Engineer: The target is 7-carboxy-7-deazaguanine synthase, or a domain of it: MRIAEIFYSVQGEGRLLGMPSVFIRTTGCNPRCVWCDTPYTSWKPEGKDWDVTRILAEAKQYPTRYAVVTGGEPLLSPKIDELTKKLKKANYHVTIETAATIFKPVACDLISMSPKLSNSTPWKRGRGRFAKMHEEHRLNLPVIEKFMVGYDYQLKFVVERKRDFSEIQKILSRLKNVDVNRVLVMAQSRTKKELREKELWIVDLCKAHGLRYTPRLHIELYGNRRGT

The starting design is an 89-residue minibinder: QEDEEKNEYRAFILMAGKYLAEMDDYVEENGLSEELYEEMDKVYEVLEKAMKKLDKNNLDDMPYYLEEIRDRIREVAEDIRENLKKKKQ

Predicted complex (target, then binder):
């Protein structure tokens, strides 16, 4: 499976904030496409092809039993099921970071779903062609519900502006039996300054709506260049 | 089964589009060639066509769209690298 990087850090957001973990970043290859073989600029690494056994050996070098599988969309990776099963067999706590637009059965302890709000839609690009396509397909509520039924989960929403909370409430009202204690809100932010400017009003709105706030620890400590 | 395959194609198209948008931002931030925007607009067109076909349950053409999207993204990435070389000089 195609791996961009394997690294050791702390989880910067969510229910496991601060937990030292091995991060396994995929490049999003699937069985019908080979685009992750494309050499890209030094800005975005194309990744390397790794055996699952080699991924495990690399992960075991770090002093943790927490693994985070992330990337573009790790559920598109061809051997995601095998990787998660082997991580579990090796006694890892396994978190998968996903946009939750597809469902695949995986062996994980926490499904960390980040459904994209409308603030993620890039209206300026491609004369709006991608933006319209993204807007129509950024939410897959049936998939989110399948994960909520089958797994311990969290729902993470990135907010940019106050009206984004209305969108979160609409999404939550359309989901069956959501546990609001598993819904977390965080700032869209690239810098410490940006984060500070947004934190207080986001926390105020979290209090008003009964939603959890999660910080962005890597931005607090290092700014965006240290972000995941 | 068909819903799973359709969702997989959709997730690929969305991920490819996000990747292209990041390349687009990189081009803008570094003041690279205007010709790169024209190349990227053609890829956005192919992404839109692929999604429209998928939304109509036309799955027969999806492998060809995915291959074209891949090939065009490779071309854009290569041209970005060439543009960066020229700018360093």

What is the site like?

Analyst: It combines target helices, carrying Leu76, Arg129, Phe130, Met133, His134 and His137, with loops that include Cys29 to Val34, Trp43, Thr101, Ile102 and Arg125 to Arg127. The structures here are models, and every effect on binding is a prediction drawn from them.

Engineer: The first design edits the binder with Glu8→Asp in helix 1, and Tyr44→His and Leu47→Asp in helix 2. What do the old residues touch?

Analyst: The starting design has no reliable pose, so that is unknown. Predicted affinity is lower with these edits, and the placement stays too uncertain to say why.

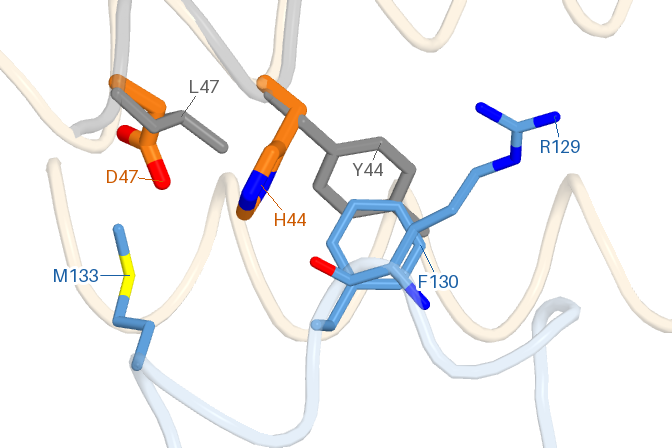
Tyr44→His and Leu47→Asp near target Arg129, Phe130 and Met133, with the old binder laid onto the new pose; old side chains are gray, new ones orange and target residues blue. Throughout, dashed lines are the polar contacts of just the one model drawn; the discussion ignores those that don't recur across predictions.

Engineer: What about Asn7→Phe in helix 1?

Analyst: Asn7 has no known partner either. The edit is expected to hurt, and the added aromatic ring does not settle the pose.

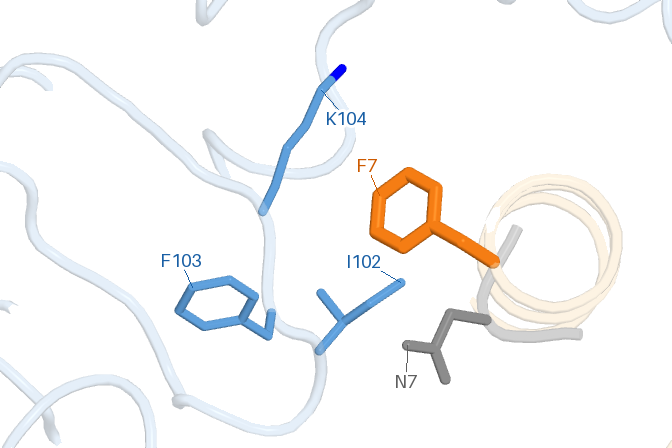
Asn7→Phe near target Ile102, Phe103 and Lys104, with the old binder overlaid on the new pose.

Engineer: And Arg74→Glu, a charge reversal in helix 3?

Analyst: Arg74 cannot be placed against the target yet. Predicted affinity is essentially unchanged and the pose remains uncertain, so the starting design stays the parent sequence, the one that each new design builds on.

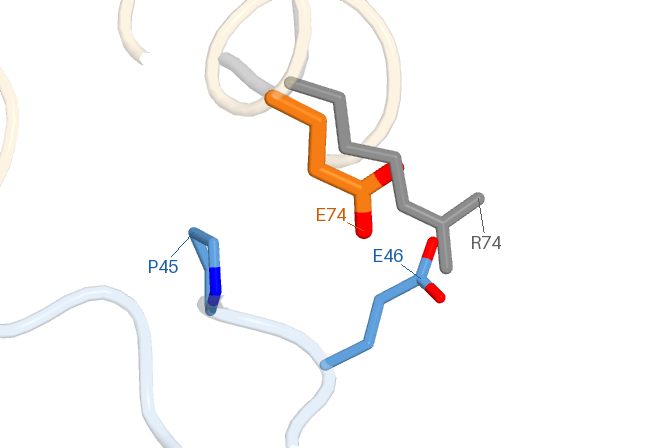
Arg74→Glu near target Pro45 and Glu46, with the old binder overlaid on the new pose.

Engineer: How do Asp24→His, Tyr44→His and Glu45→Gln fare together?

Analyst: These sit in helices 1 and 2, again without assignable contacts. They are expected to reduce affinity, and no dependable pose emerges to explain it.

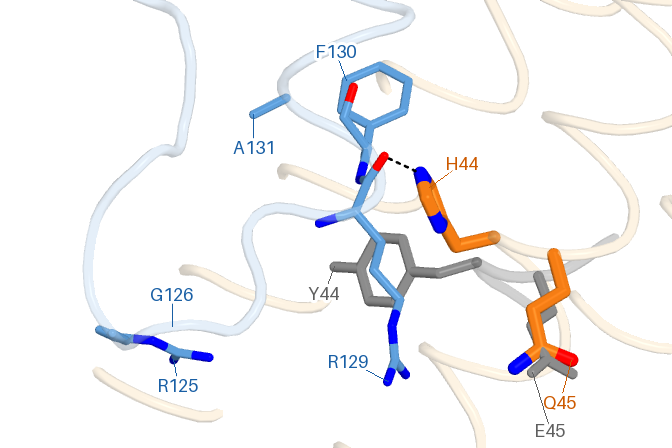
Tyr44→His and Glu45→Gln near target Arg125, Gly126, Arg129 and Phe130.

Engineer: What does Met15→His do in helix 1?

Analyst: Met15's partners are likewise unknown. Predicted affinity is far higher, and this becomes the parent sequence. The binder now has a defined pose, with His15 against target Cys29, Gly72 and Leu76. A compact, polar ring may suit this partly polar spot better than flexible methionine does.

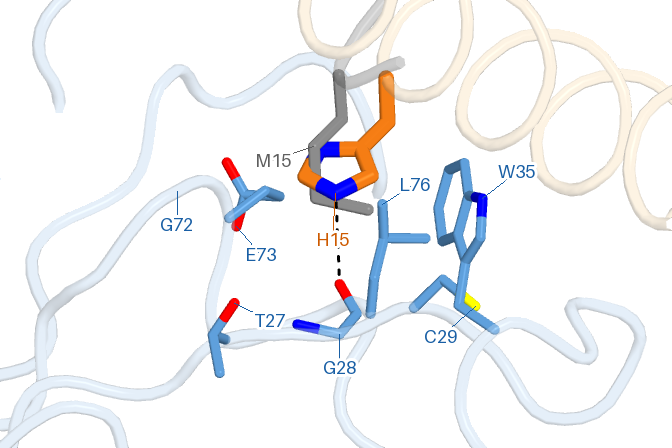
Met15→His among target Cys29, Gly72, Glu73 and Leu76.

Engineer: Next come Glu8→Tyr, Leu14→Tyr and Asp25→Gln in helix 1, with Lys85→Arg in helix 3.

Analyst: In the parent sequence, Glu8 grazes target Ile102 and Lys104, and Leu14 lies against Phe130, Met133 and His137. Asp25 forms a salt bridge with target Arg125 and a hydrogen bond to the Gly126 backbone, while Lys85 has no lasting contact.

The set is expected to enhance affinity greatly, and all four edits carry forward. The pose shifts. Tyr8 rests on target Leu76 and Ile102. Tyr14 fits among Thr101, Phe130, His134, His137 and Arg138, hydrogen-bonding to His134, and His15 gains a hydrogen bond to Thr101. Gln25 only packs against Arg125, and Arg85 stays free. The tyrosines plausibly help by covering nonpolar surface, with Tyr14 adding a polar anchor, but no edit is isolated.

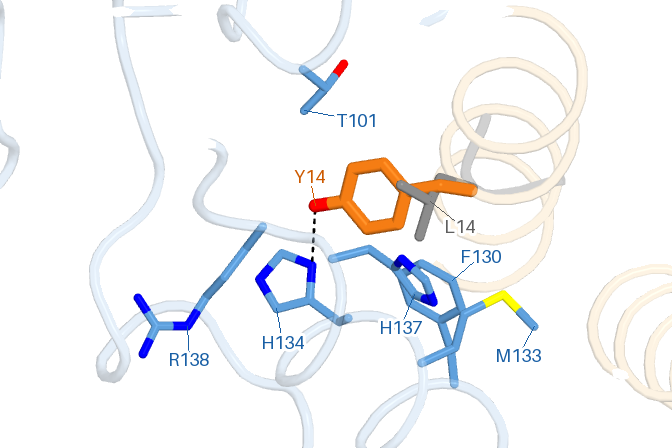
Leu14→Tyr among target Thr101, Phe130, His134, His137 and Arg138.

Engineer: What happens with Tyr44→Phe alone?

Analyst: Binder Tyr44 leans on target Arg129 and Phe130. Removing its hydroxyl is predicted to be damaging, so tyrosine stays. Phe44 keeps both partners and adds Gly126, which binder Asp24 stops touching. The contacts offer no clear explanation, though a hydroxyl may suit these charged surroundings.

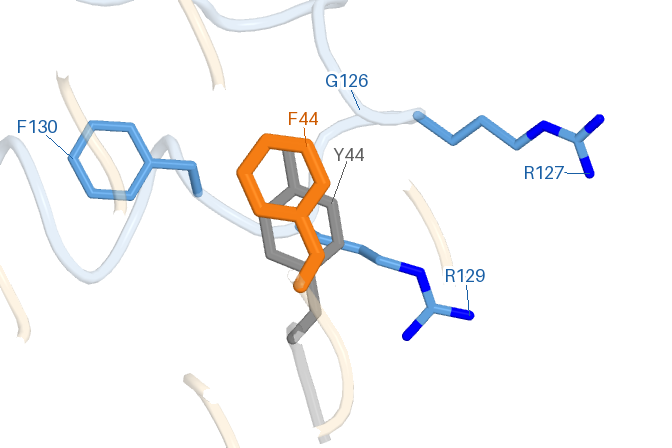
Tyr44→Phe beside target Gly126, Arg127, Arg129 and Phe130.

Engineer: And Ala21→Ser, Glu22→Asp and Glu45→Asp?

Analyst: In helix 1, Ala21 touches target Phe130, and Glu22 sits near the like charge of target Asp37. In helix 2, Glu45 hardly reaches Arg129.

The combination is predicted to be advantageous and becomes the parent sequence. Ser21 stays on Phe130, Asp22 meets Val34, and Asp45 forms a salt bridge with Arg129. The shorter acids may ease one repulsion and improve one charge pair, outweighing losses such as binder Tyr44's contact with Phe130. Their separate contributions are unknown.

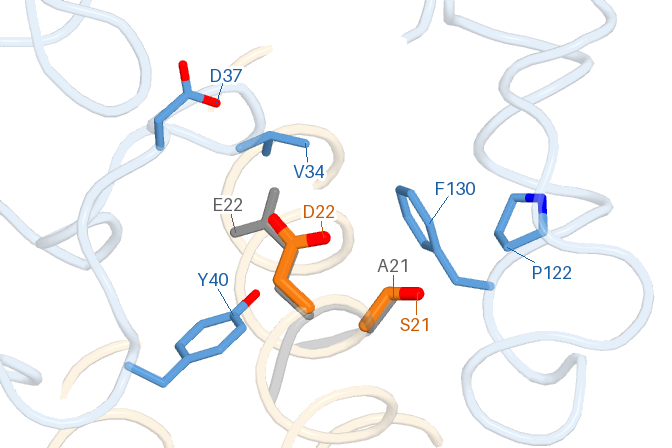
Glu22→Asp and Ala21→Ser with target Val34, Asp37 and Phe130.

Engineer: What of Asp24→Trp, Asp41→Asn and Leu84→Tyr, one in each helix?

Analyst: Asp24 touches target Gly126 and pairs with Arg127, Asp41 pairs with Arg127 and Arg129, and Leu84 brushes Trp43. Predicted affinity falls, and the edits are dropped. Trp24 spreads over target Arg125, Gly126 and Phe130, Asn41 hydrogen-bonds to Arg129, and Tyr84 has no stable partner. The new packing may not make up for leaving Arg127 without these acidic partners.

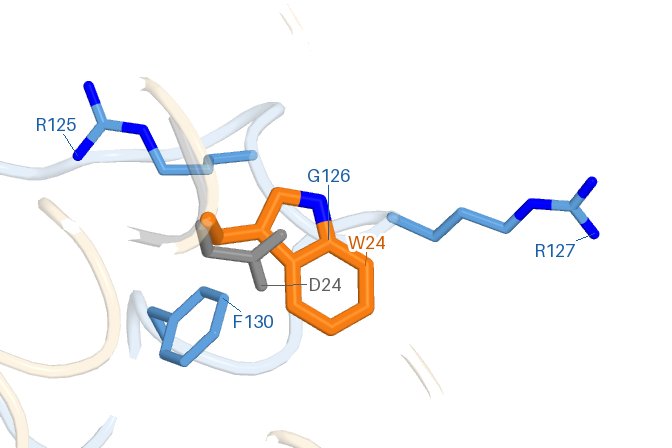
Asp24→Trp beside target Arg125, Gly126, Arg127 and Phe130.

Engineer: Another design has Tyr14→Trp, with Leu47→Phe and Glu48→Gln in helix 2.

Analyst: Tyr14 sits among target Thr101, Phe130, His134 and His137, with its hydrogen bond to His134. Leu47 skims Met133, and Glu48 forms a salt bridge with Arg129.

These edits are expected to hurt badly. Trp14 occupies the same pocket but bonds to the His134 backbone, Phe47 still only skims Met133, and Gln48 loses Arg129. The bulkier ring, the lost charge pair or both could be responsible.

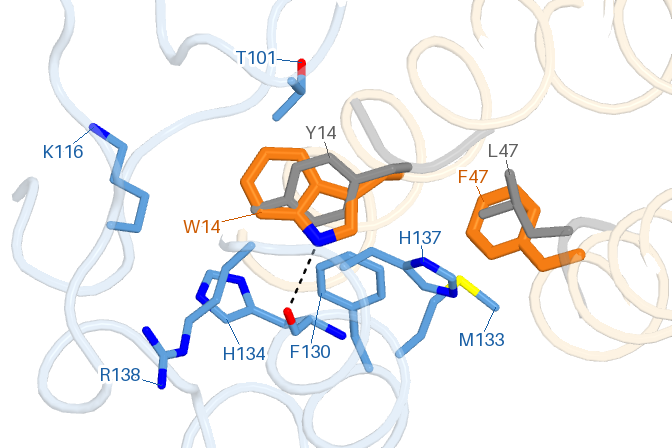
Tyr14→Trp and Leu47→Phe with target Thr101, Phe130, Met133, His134 and His137.

Engineer: How about Phe12→Val, Tyr14→Phe and Glu28→Asp, all in helix 1?

Analyst: Phe12 rests on target Cys29, Tyr14 is in its pocket by His134, and Glu28 lightly touches Arg125 to Arg127. Predicted affinity is much lower. The pose moves, Val12 meets target Cys33 and Leu76, and Asp28 loses contact. Phe14 fills the pocket but has no hydroxyl to bond with His134. That is a plausible cause, although the other edits may contribute.

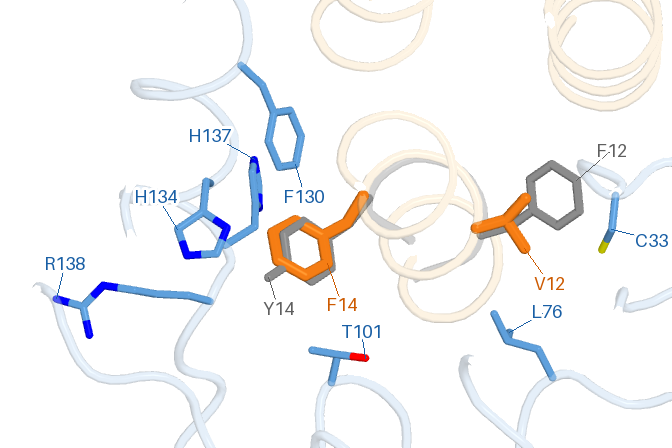
Tyr14→Phe and Phe12→Val with target Cys33, Leu76, Phe130, His134 and His137.

Engineer: Staying in helix 1, what about Ala11→Glu, Tyr14→Trp, Tyr19→Ser and Tyr26→Ile?

Analyst: Ala11 touches target Ile102, and Tyr14 bonds to His134. Tyr19 covers Asn30, Pro31, Arg32 and Trp43, while Tyr26 has no regular partner.

The design is predicted to be severely damaging. Glu11 hydrogen-bonds to target Thr101 and His137, while binder His15 loses its bond to Thr101. Ser19 trades the tyrosine's patch for Trp35, and Ile26 reaches Tyr40 and Trp43. Trp14 still bonds to His134, so that bond alone is not enough. Crowding near Thr101 and the loss of the ring at 19 are possible reasons.

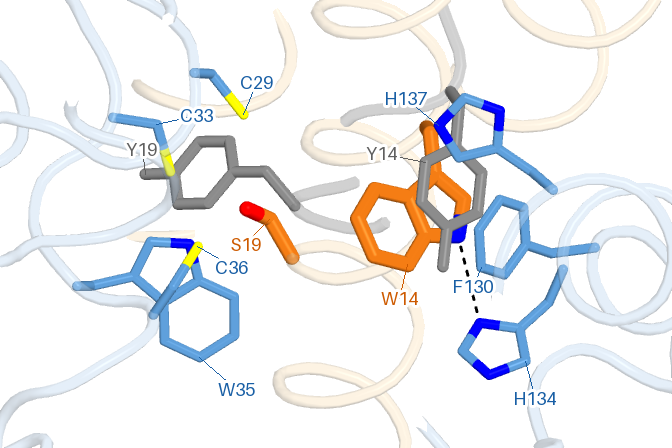
Tyr14→Trp and Tyr19→Ser with target Cys29, Trp35, Phe130, His134 and His137.

Engineer: And Tyr26→His, Tyr44→His and Arg81→Tyr?

Analyst: Tyr26 is free, Tyr44 lies on target Arg129, and Arg81 in helix 3 just grazes Trp43 and Pro45. The set is expected to reduce affinity. His26 stays free, His44 keeps Arg129, and Tyr81 settles on Trp43, but the pose shifts and binder Tyr19 leaves Pro31 and picks up Trp35. These contacts do not identify a cause.

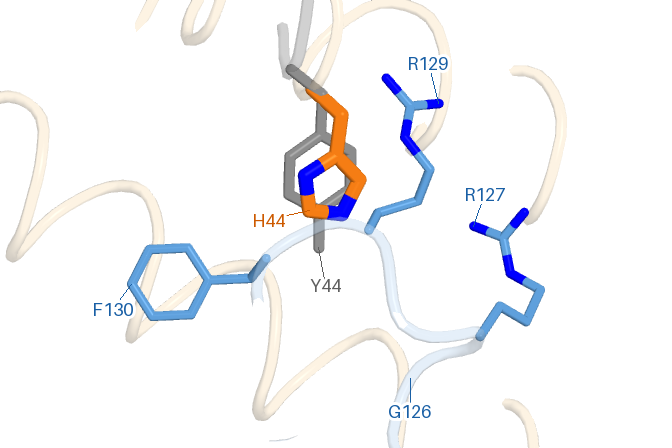
Tyr44→His beside target Gly126, Arg127, Arg129 and Phe130.

Engineer: What do Tyr19→Gln, Tyr37→Leu, Asp41→Asn and Tyr44→Gln do?

Analyst: Tyr19 covers target Asn30 to Arg32 and Trp43. Along helix 2, Tyr37 lies against target Arg127, Tyr44 against Arg129, and Asp41 pairs with both.

Predicted affinity drops sharply. Gln19 retains only Asn30, Leu37 loses contact, Asn41 makes a backbone hydrogen bond with Arg129, and Gln44 touches Arg129 and Phe130. The pose shifts, and binder Tyr14 loses Phe130 and its bond to His134. The replaced rings may help hold the binder in place, since flat aromatics pack well against proline, tryptophan and arginine.

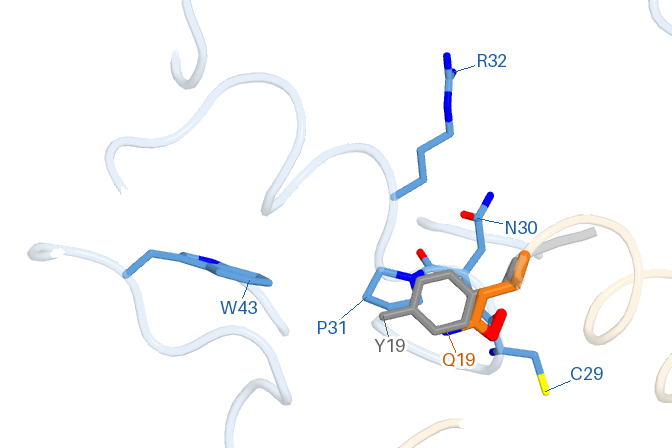
Tyr19→Gln beside target Asn30, Pro31, Arg32 and Trp43.

Engineer: And Phe12→Ala, Tyr26→Phe and Asp41→Asn?

Analyst: Phe12 touches target Cys29, Tyr26 is free, and Asp41 pairs with Arg127 and Arg129. The edits are predicted to be tolerated, with no clear gain, so the parent sequence stands. In a shifted pose, Ala12 grazes target Leu76, Phe26 meets Trp43, and Asn41 hydrogen-bonds to Arg129. Phe12 and the charge at 41 may be dispensable, or the new packing may offset their loss. Either way, Asp41→Asn cannot simply be blamed for the earlier declines.

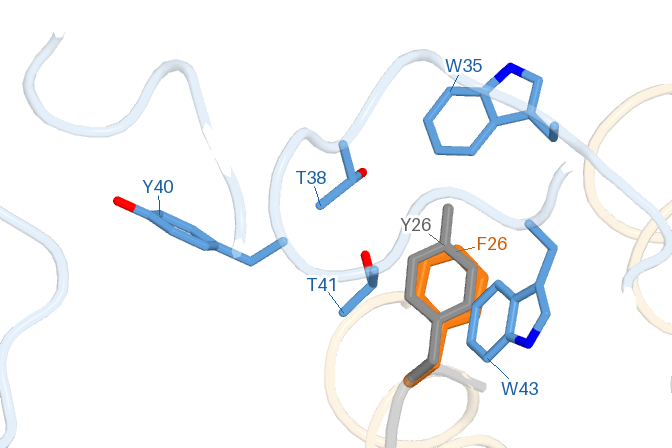
Tyr26→Phe near target Trp35, Tyr40 and Trp43.

Engineer: Which design is best overall?

Analyst: The one combining Glu8→Tyr, Leu14→Tyr, Met15→His, Ala21→Ser, Glu22→Asp, Asp25→Gln, Glu45→Asp and Lys85→Arg. Its modeled interface is confident, and its predicted affinity is far above the starting design's.

Its sequence is: QEDEEKNYYRAFIYHAGKYLSDMDQYVEENGLSEELYEEMDKVYDVLEKAMKKLDKNNLDDMPYYLEEIRDRIREVAEDIRENLRKKKQ

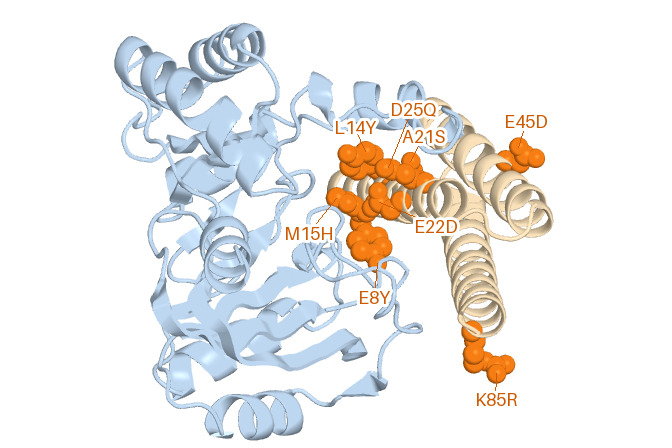
The final complex, with the target pale blue, the binder pale orange and side chains that differ from the start as orange spheres.

Engineer: So what does this target want from a binder?

Analyst: The predictions favor a first helix that lays rings along the site. Binder His15, by target Glu73, Leu76 and Thr101, is the only gain traced to a single edit. Grouped edits support Tyr8 on target Leu76 and Ile102, Tyr14 between Phe130 and the histidines at 134 and 137, and Tyr19 over Pro31 and Trp43.

They also favor meeting target Arg127 and Arg129 with acids and aromatics: binder Asp24, Asp45 and Glu48, alongside Tyr37 and Tyr44. Even phenylalanine at 44 is expected to hurt. Positions 12, 26 and 41 look more forgiving.

The designs they disfavor put tryptophan or phenylalanine at 14, remove the ring at 19, put glutamate at 11, or give up the acid at 24 or 48. Each of those edits comes with others, so the warnings are provisional. Extra contacts alone do not signal higher predicted affinity, particularly when the existing anchors are disturbed.